Client: The target is the methylated-DNA--[protein]-cysteine S-methyltransferase from Thiohalophilus: MTISRFQITVPPGTLAVTLNGEVITGIDLHARPLQRLPAASRDAEKRVAAELAAYFVDAAAPLAWPLQFAGSDYQLRVWRALRAIPAGKVKTYGQLAAEIGGCAQAVGNACRQNPIPIYIPCHRVVARGGIGGFAGKTAGQPIRLKRWLLQHEGVVLTA

The starting design is a 66-residue minibinder: SGFFTDFFKRSPLYNFLPKDIAEAAVRELERLDKKYAGKGLSEAEYRKILRKVAGKYYVEPWDRNQ

Predicted complex (target, then binder):
Amino acid sequence: MTISRFQITVPPGTLAVTLNGEVITGIDLHARPLQRLPAASRDAEKRVAAELAAYFVDAAAPLAWPLQFAGSDYQLRVWRALRAIPAGKVKTYGQLAAEIGGCAQAVGNACRQNPIPIYIPCHRVVARGGIGGFAGKTAGQPIRLKRWLLQHEGVVLTA
Amino acid sequence: SGFFTDFFKRSPLYNFLPKDIAEAAVRELERLDKKYAGKGLSEAEYRKILRKVAGKYYVEPWDRNQ
């Protein structure tokens, strides 16, 4: 199997996407373009890039490309449940915990370890009193990206 | 202007793409607005077409951040 990586720069930042053969295994989020990481060149990479571009023009566009990810039994339960949250909807950490077991903190821990953000939409899980964290942070560039994604998806973050 | 052009211009990609690429996309979308005018397409059908066009005009801006 061939591991490849490419970057795509989108309005909120840069996504470094990792594939194993034809399937996505990782996405890393960056504020700026990366040195020495190429743009999409293989057919699979170009199709993933096109799917992401469609999402950034229209938040309802499907993100359906095959994924491959591994984790603990609990992490997998959380990540699979995240994939069921549609664009424009959110759940709290506590709501998700009530559905799949564990507690809000355990859900939050699994969200921080999300290998494929955006495709596994951990940004759609929020704290009861506000936006919560993203990529292990509660402020700064990561939280600005979470807010951007939710607003793009039509979520009203404050009442 | 029509549905395709209005939707694209409100999207995050319009101001993000290089001006010449965005203008080329707008020209194609204006043509499609005329082509589909009065055809009774649903919003979902319009959005499906728009997504395909967006993928065509995507620019990887490796060089543009210099």

Where does it sit?

Consultant: It covers target Val57 and neighbouring Asp58, and reaches along the target's strand at Ile8 to Val10 and on to Pro11. Most contacts come from binder residues 7 to 16 and the binder's fourth helix. All structures and binding effects here are computed, not measured.

Client: Binder Arg51, in the fourth helix, forms a salt bridge with target Asp58 and touches target Ala54, Ala61 and Pro62. Does p.Arg51Tyr make it bind better?

Consultant: Yes, predicted binding rises sharply, making this the best design so far. The tyrosine hydrogen-bonds to target Asp58 and lies against Ala54 and Ala61. Binder Val59 also gains contact with target Lys46 and Ala50, and binder Asp63 pairs with that lysine. A ring probably suits this alanine-rich surface better than a flexible chain.

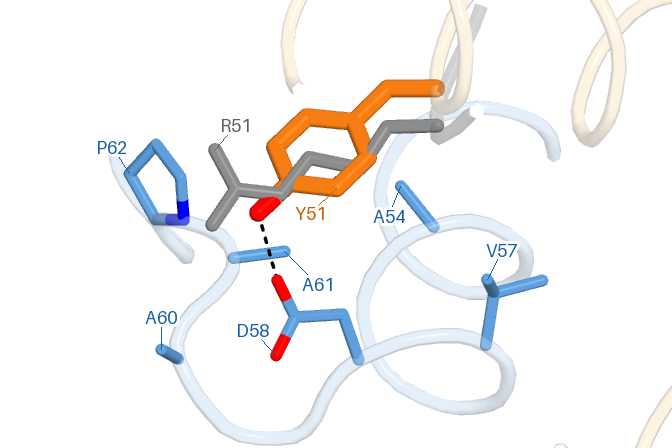
The p.Arg51Tyr replacement, with the old side chain gray, the new one orange, and target residues including Ala54, Asp58 and Ala61 blue. In every panel, a dashed line is a polar contact in that particular model; the text follows the consensus of the predictions, so the two can differ.

Client: Binder Ser11 sits in a loop against target Val57. Is p.Ser11Val worth pursuing?

Consultant: No, it is predicted to bind far worse. No reliable pose emerges, so contacts cannot explain the loss, though a branched side chain may be too bulky here.

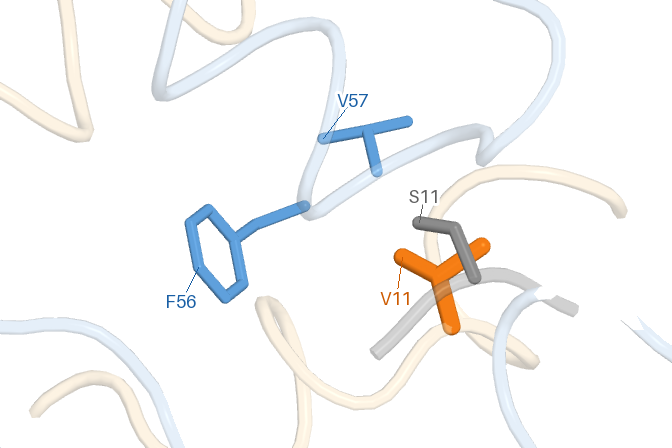
The p.Ser11Val replacement with target Phe56 and Val57.

Client: Binder Tyr51 touches target Ala54 and Ala61 and hydrogen-bonds to Asp58. Does p.Tyr51His lose affinity?

Consultant: No, predicted affinity is about the same, and tyrosine stays. Histidine keeps those contacts, suggesting that another ring with a hydrogen-bond donor can serve. Binder Glu60 gains hydrogen bonds to target Thr9, while binder Val59 and Asp63 let go of target Lys46.

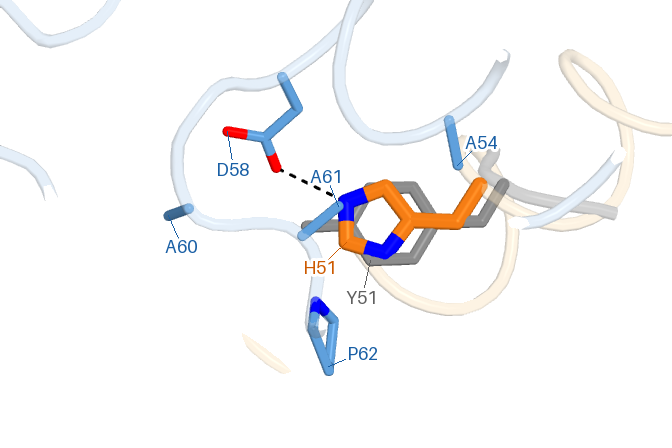
The p.Tyr51His replacement with target Ala54, Asp58 and Ala61.

Client: Does p.Tyr51Phe, removing the hydroxyl that bonds to target Asp58, improve binding?

Consultant: No, modelled binding is much worse, and the mutant cannot be placed with confidence. Since histidine is tolerated, I infer that the ring also needs to donate a hydrogen bond.

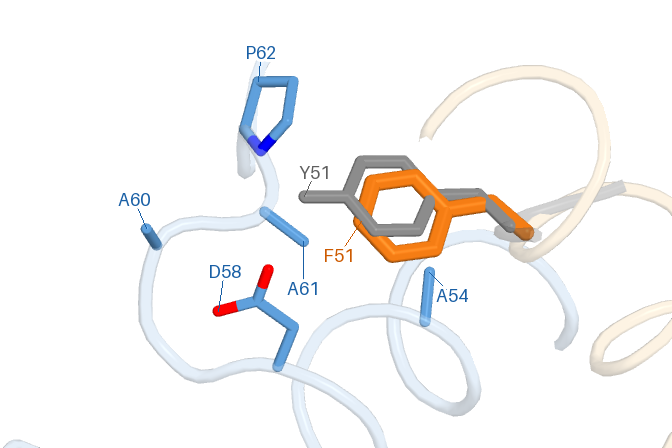
The p.Tyr51Phe replacement with target Ala54, Asp58 and Ala61.

Client: Binder Leu50, in the fourth helix, rests on target Val57. Is p.Leu50Ala worth pursuing?

Consultant: No, expected binding falls steeply, with no dependable pose. Shortening the leucine may leave a gap in the hydrophobic cover over target Val57, or loosen the binder's own core.

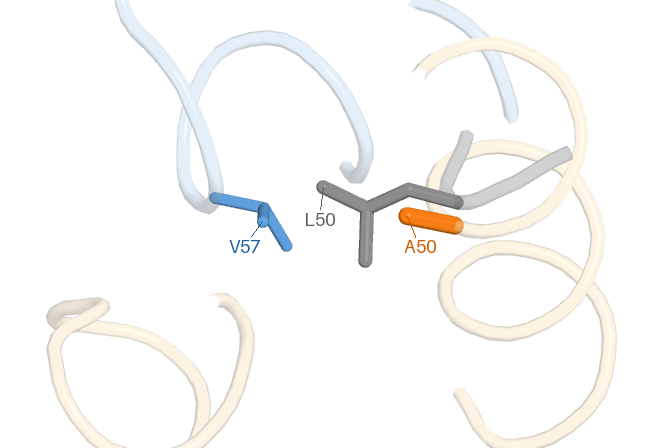
The p.Leu50Ala replacement with target Val57.

Client: Binder Pro12, in the second helix, meets target Pro11, Trp148 and His152. Does p.Pro12Leu lose affinity?

Consultant: Yes, the predicted loss is large, and the binding arrangement becomes uncertain. Proline's compact ring may both fit against those target rings and hold the start of the helix in shape.

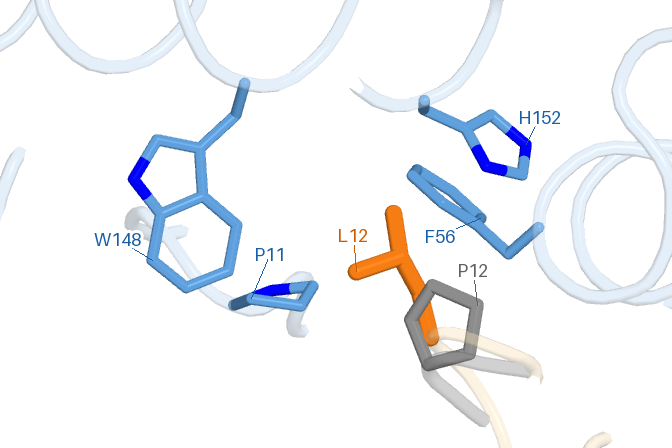
The p.Pro12Leu replacement with target Pro11, Trp148 and His152.

Client: Binder Phe16, also in the second helix, lies across target Thr9, Val10 and Pro11. Does p.Phe16Met bind better?

Consultant: No, it is computed to bind far worse. Methionine reaches the same residues, but binder Asp63 loses its salt bridge to target Lys46. The local contacts don't explain the drop; perhaps a flexible chain covers the strand less snugly than a flat ring.

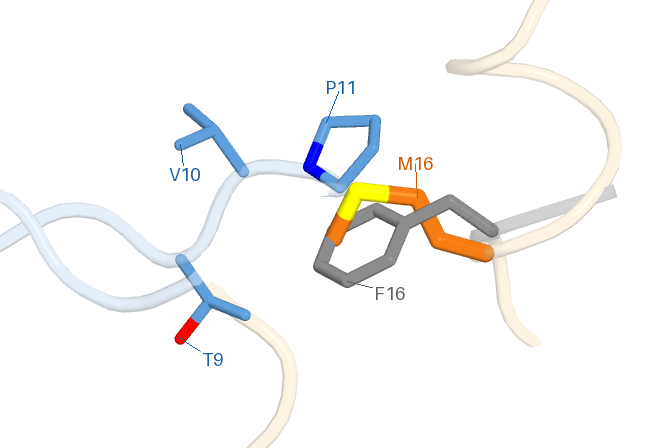
The p.Phe16Met replacement with target Thr9, Val10 and Pro11.

Client: Back at binder Pro12, against target Pro11, Trp148 and His152, is p.Pro12Ile worth pursuing?

Consultant: No, predicted binding is much weaker. Isoleucine keeps target Trp148 and His152 but misses Pro11, and binder Val59 leaves target Ala50. As with leucine, hydrophobic bulk seems a poor substitute for proline's shape.

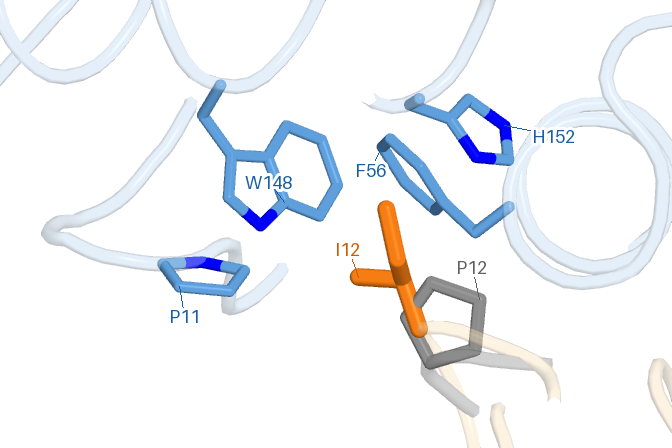
The p.Pro12Ile replacement with target Pro11, Trp148 and His152.

Client: Does p.Phe16Leu, replacing the ring over target Thr9, Val10 and Pro11, lose affinity?

Consultant: Yes, modelled affinity drops heavily. Leucine touches target Thr9 and Val10 but not Pro11, and the salt bridge from binder Asp63 to target Lys46 disappears. Together with methionine, this points to a need for a broad aromatic face.

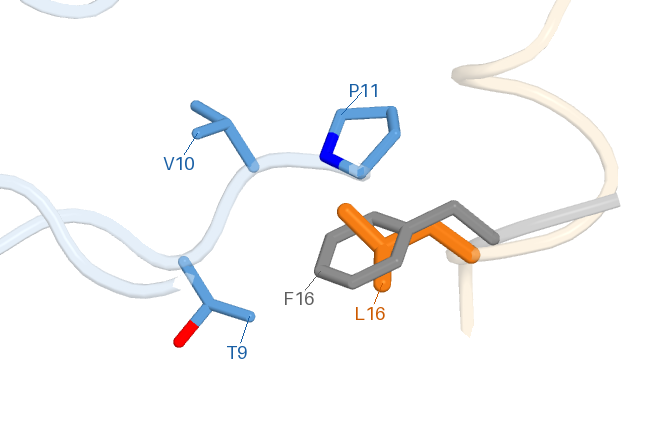
The p.Phe16Leu replacement with target Thr9, Val10 and Pro11.

Client: In the best design so far, binder Trp62, late in the fourth helix, touches target Ile8 and Ala39. Does p.Trp62Phe bind better?

Consultant: Yes, predicted binding goes up, and this replacement is carried forward with p.Arg51Tyr. The phenylalanine makes no consistent contact with the target, so the contacts leave the gain unexplained. The larger tryptophan may simply be awkward to accommodate.

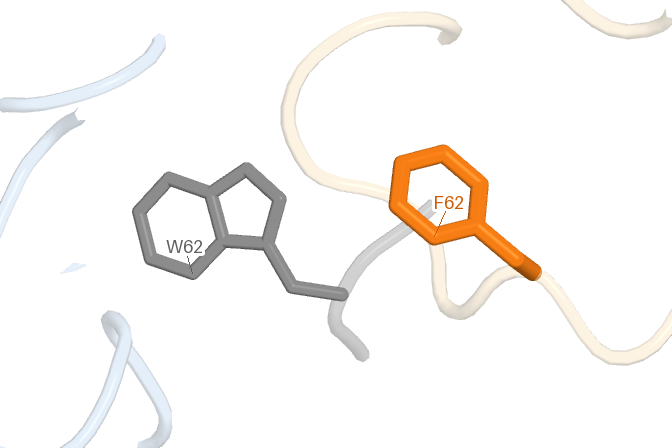
The p.Trp62Phe replacement, with the old binder laid onto the new pose and no target residue near enough to draw.

Client: With binder Phe62 in place, is the reversal p.Tyr51Arg worth pursuing? It removes the ring that meets target Ala54, Asp58 and Ala61.

Consultant: No, it is predicted to bind far worse. Arginine touches the same residues and restores the salt bridge, and binder Tyr58 gains a hydrogen bond to the backbone of target Val10. However, binder Phe7 and Phe8 lose target Val57, and binder Leu13 loses target Ala53. Charge pairing apparently cannot make up for poorer packing.

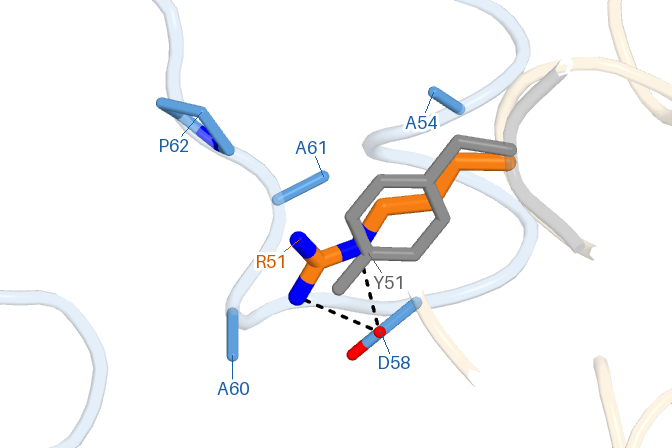
The p.Tyr51Arg replacement with target Ala54, Asp58 and Ala61.

Client: Does p.Ser11Ala, at the loop serine touching target Val57, lose affinity?

Consultant: No, computed affinity is roughly preserved, and serine stays. Alanine still touches target Val57. Binder Leu13 gains a backbone hydrogen bond with target Phe56, while binder Tyr58 loses target Ile8. Given the valine result, small size seems to matter more than the hydroxyl.

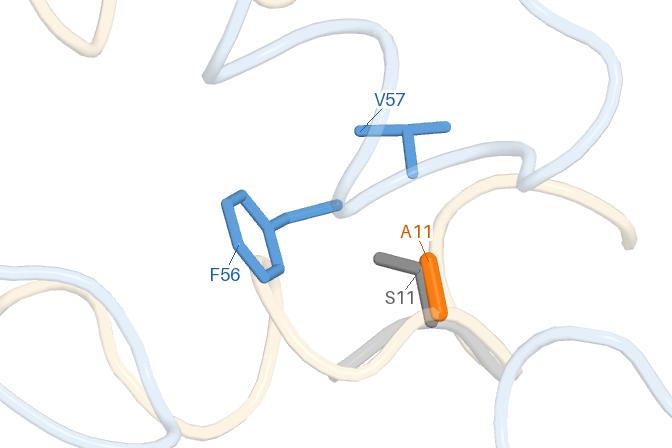
The p.Ser11Ala replacement with target Phe56 and Val57.

Client: Does p.Pro12Ser improve binding where the proline meets target Pro11, Trp148 and His152?

Consultant: No, predicted binding is worse. Serine keeps target Pro11 and Trp148 and hydrogen-bonds to the backbone of Phe56, but loses His152. A small residue may fit better than leucine or isoleucine while still lacking proline's rigidity.

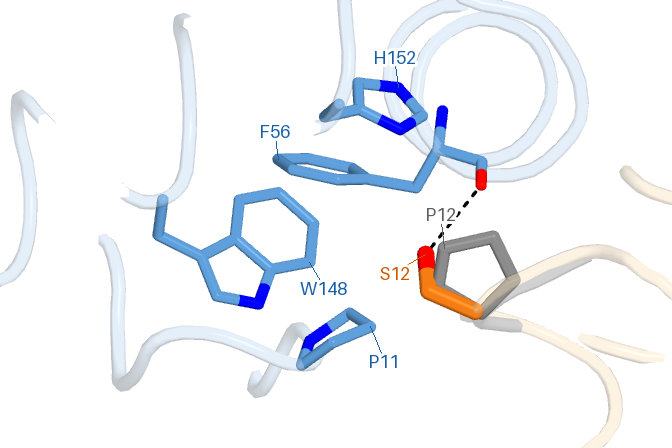
The p.Pro12Ser replacement with target Pro11, Phe56, Trp148 and His152.

Client: Binder Gly55, in the fourth helix, only grazes target Ala50 and Ala53. Is p.Gly55Ala worth pursuing?

Consultant: No, it is expected to bind worse. The new methyl meets target Ala50, and binder Tyr51 gains target Val57. But binder Phe7, Tyr58 and Val59 lose target Val57, Ala49 and Lys46, respectively. Although alanine generally favors helices, glycine probably allows a closer approach here.

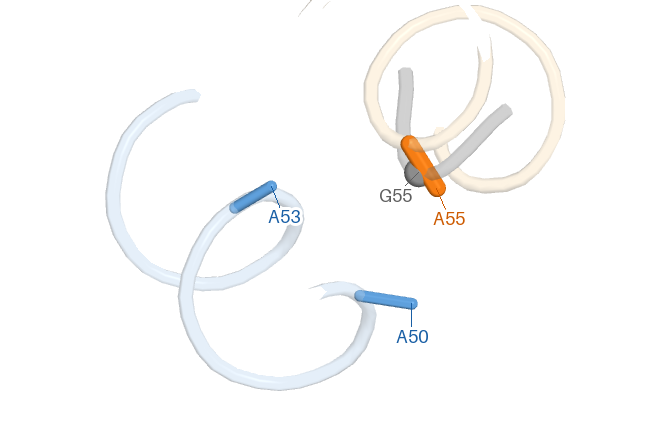
The p.Gly55Ala replacement with target Ala50 and Ala53.

Client: Does p.Tyr51Lys lose affinity, with an amine replacing the ring beside target Ala54, Asp58 and Ala61?

Consultant: Yes, predicted affinity falls a long way, and no trustworthy pose appears. Like arginine, lysine suggests that a flexible positive chain cannot stand in for a hydrogen-bonding ring, even next to an aspartate.

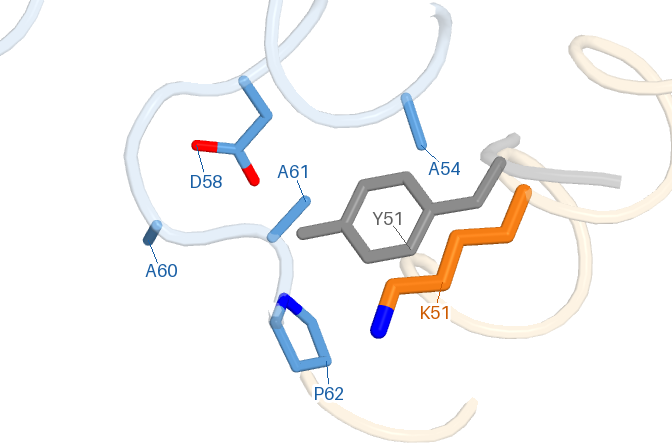
The p.Tyr51Lys mutant laid onto the earlier design's pose, with target Ala54, Asp58 and Ala61.

Client: Binder Tyr58, in the fourth helix, contacts target Ile8, Ala49 and Ala53 and hydrogen-bonds to the backbone of Thr9. Does p.Tyr58Phe bind better?

Consultant: No, modelled binding is far worse. The ring touches target Ile8, Val10 and Ala53, but the hydrogen bond is gone. Binder Phe8 also loses target Val57, and binder Leu13 loses target Ala53. The hydroxyl likely anchors the ring to the strand.

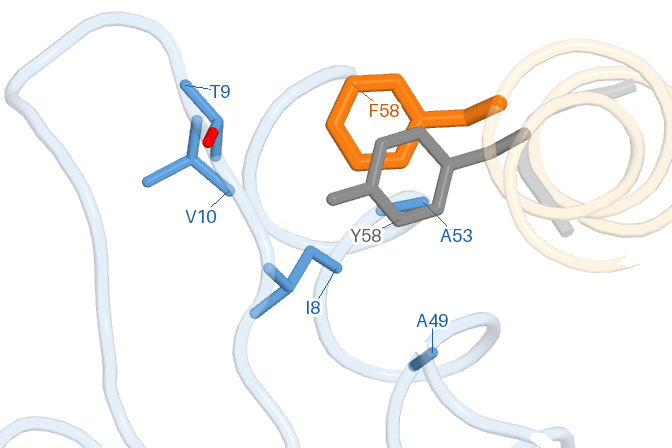
The p.Tyr58Phe replacement with target Ile8, Thr9, Val10, Ala49 and Ala53.

Client: Is p.Phe16Ser worth pursuing, where the phenylalanine covers target Thr9, Val10 and Pro11?

Consultant: No, it is predicted to bind much worse. Serine reaches only target Pro11, although binder Leu13 gains a backbone hydrogen bond with target Phe56. Uncovering the strand is the probable cost.

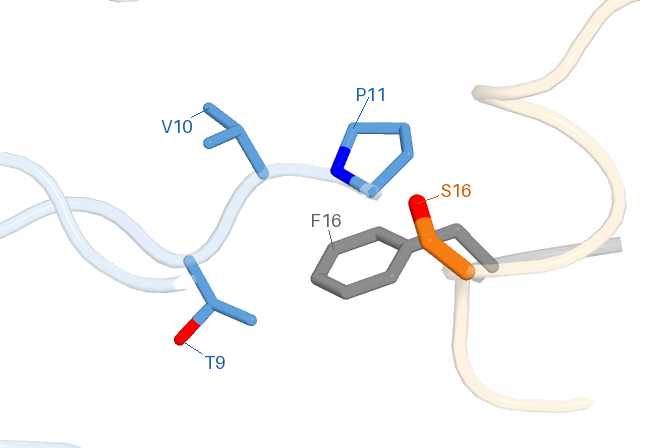
The p.Phe16Ser replacement with target Thr9, Val10 and Pro11.

Client: Binder Pro61, in the fourth helix, has no lasting contact with the target. Does p.Pro61Phe lose affinity?

Consultant: No, it gains predicted affinity and becomes the best design so far. The new ring only brushes target Thr9, but neighbouring binder Phe62 now settles against target Phe6, Glu45 and Lys46. The benefit may be indirect, with removal of proline letting the helix end reposition.

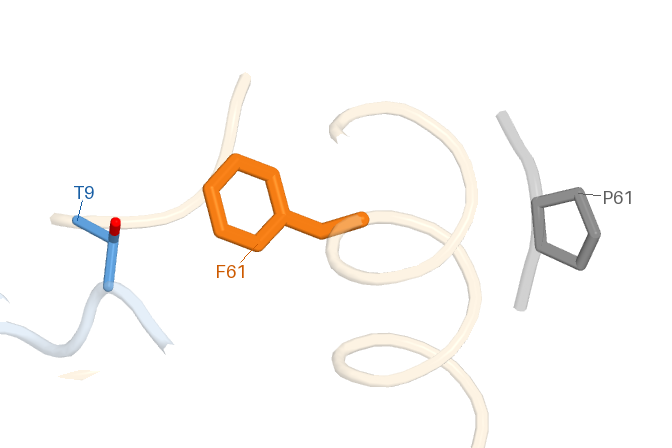
The p.Pro61Phe replacement with target Thr9, the old binder laid onto the new pose.

Client: Which design comes out best overall?

Consultant: The p.Arg51Tyr/p.Pro61Phe/p.Trp62Phe mutant, which has a confidently modelled interface and is predicted to bind far better than the start. Its sequence is: SGFFTDFFKRSPLYNFLPKDIAEAAVRELERLDKKYAGKGLSEAEYRKILYKVAGKYYVEFFDRNQ

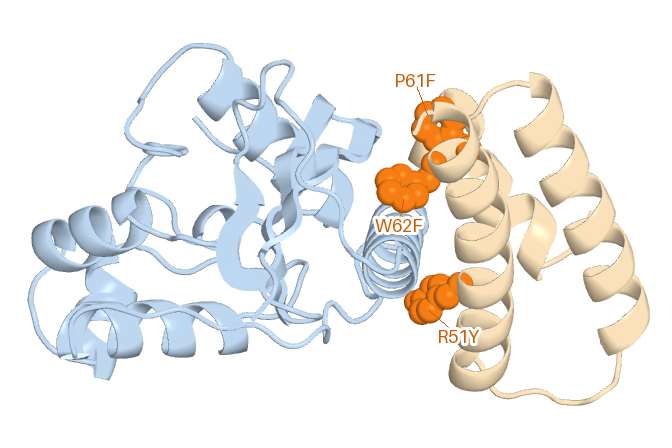
The whole final complex, with the target pale blue, the binder pale orange, and side chains that differ from the start as orange spheres.

Client: What does this target want from a binder?

Consultant: The predictions favor a largely hydrophobic cover over target Val57, supplied by binder Phe7, Phe8, Leu13, Leu50 and Ala54, with a small serine or alanine at binder position 11. They favor binder Pro12 against target Trp148 and His152, aromatic Phe16 across the target's strand, and Gly55 where the helices approach.

Rings that donate hydrogen bonds are preferred at two binder positions: tyrosine or histidine at 51 for target Asp58, and tyrosine at 58 for the backbone of target Thr9. Phenylalanines are favored at binder positions 61 and 62, with the latter doing most of the packing. Binder Arg47 and Asp63 add salt bridges to target Asp58 and Lys46, though no mutant tests them directly.

The predictions argue against flexible positive chains or a plain phenyl ring at binder position 51, a bulkier valine at 11, even a methyl at 55, shortening Leu50, removing the hydroxyl of Tyr58, and giving up the rings of Pro12 or Phe16.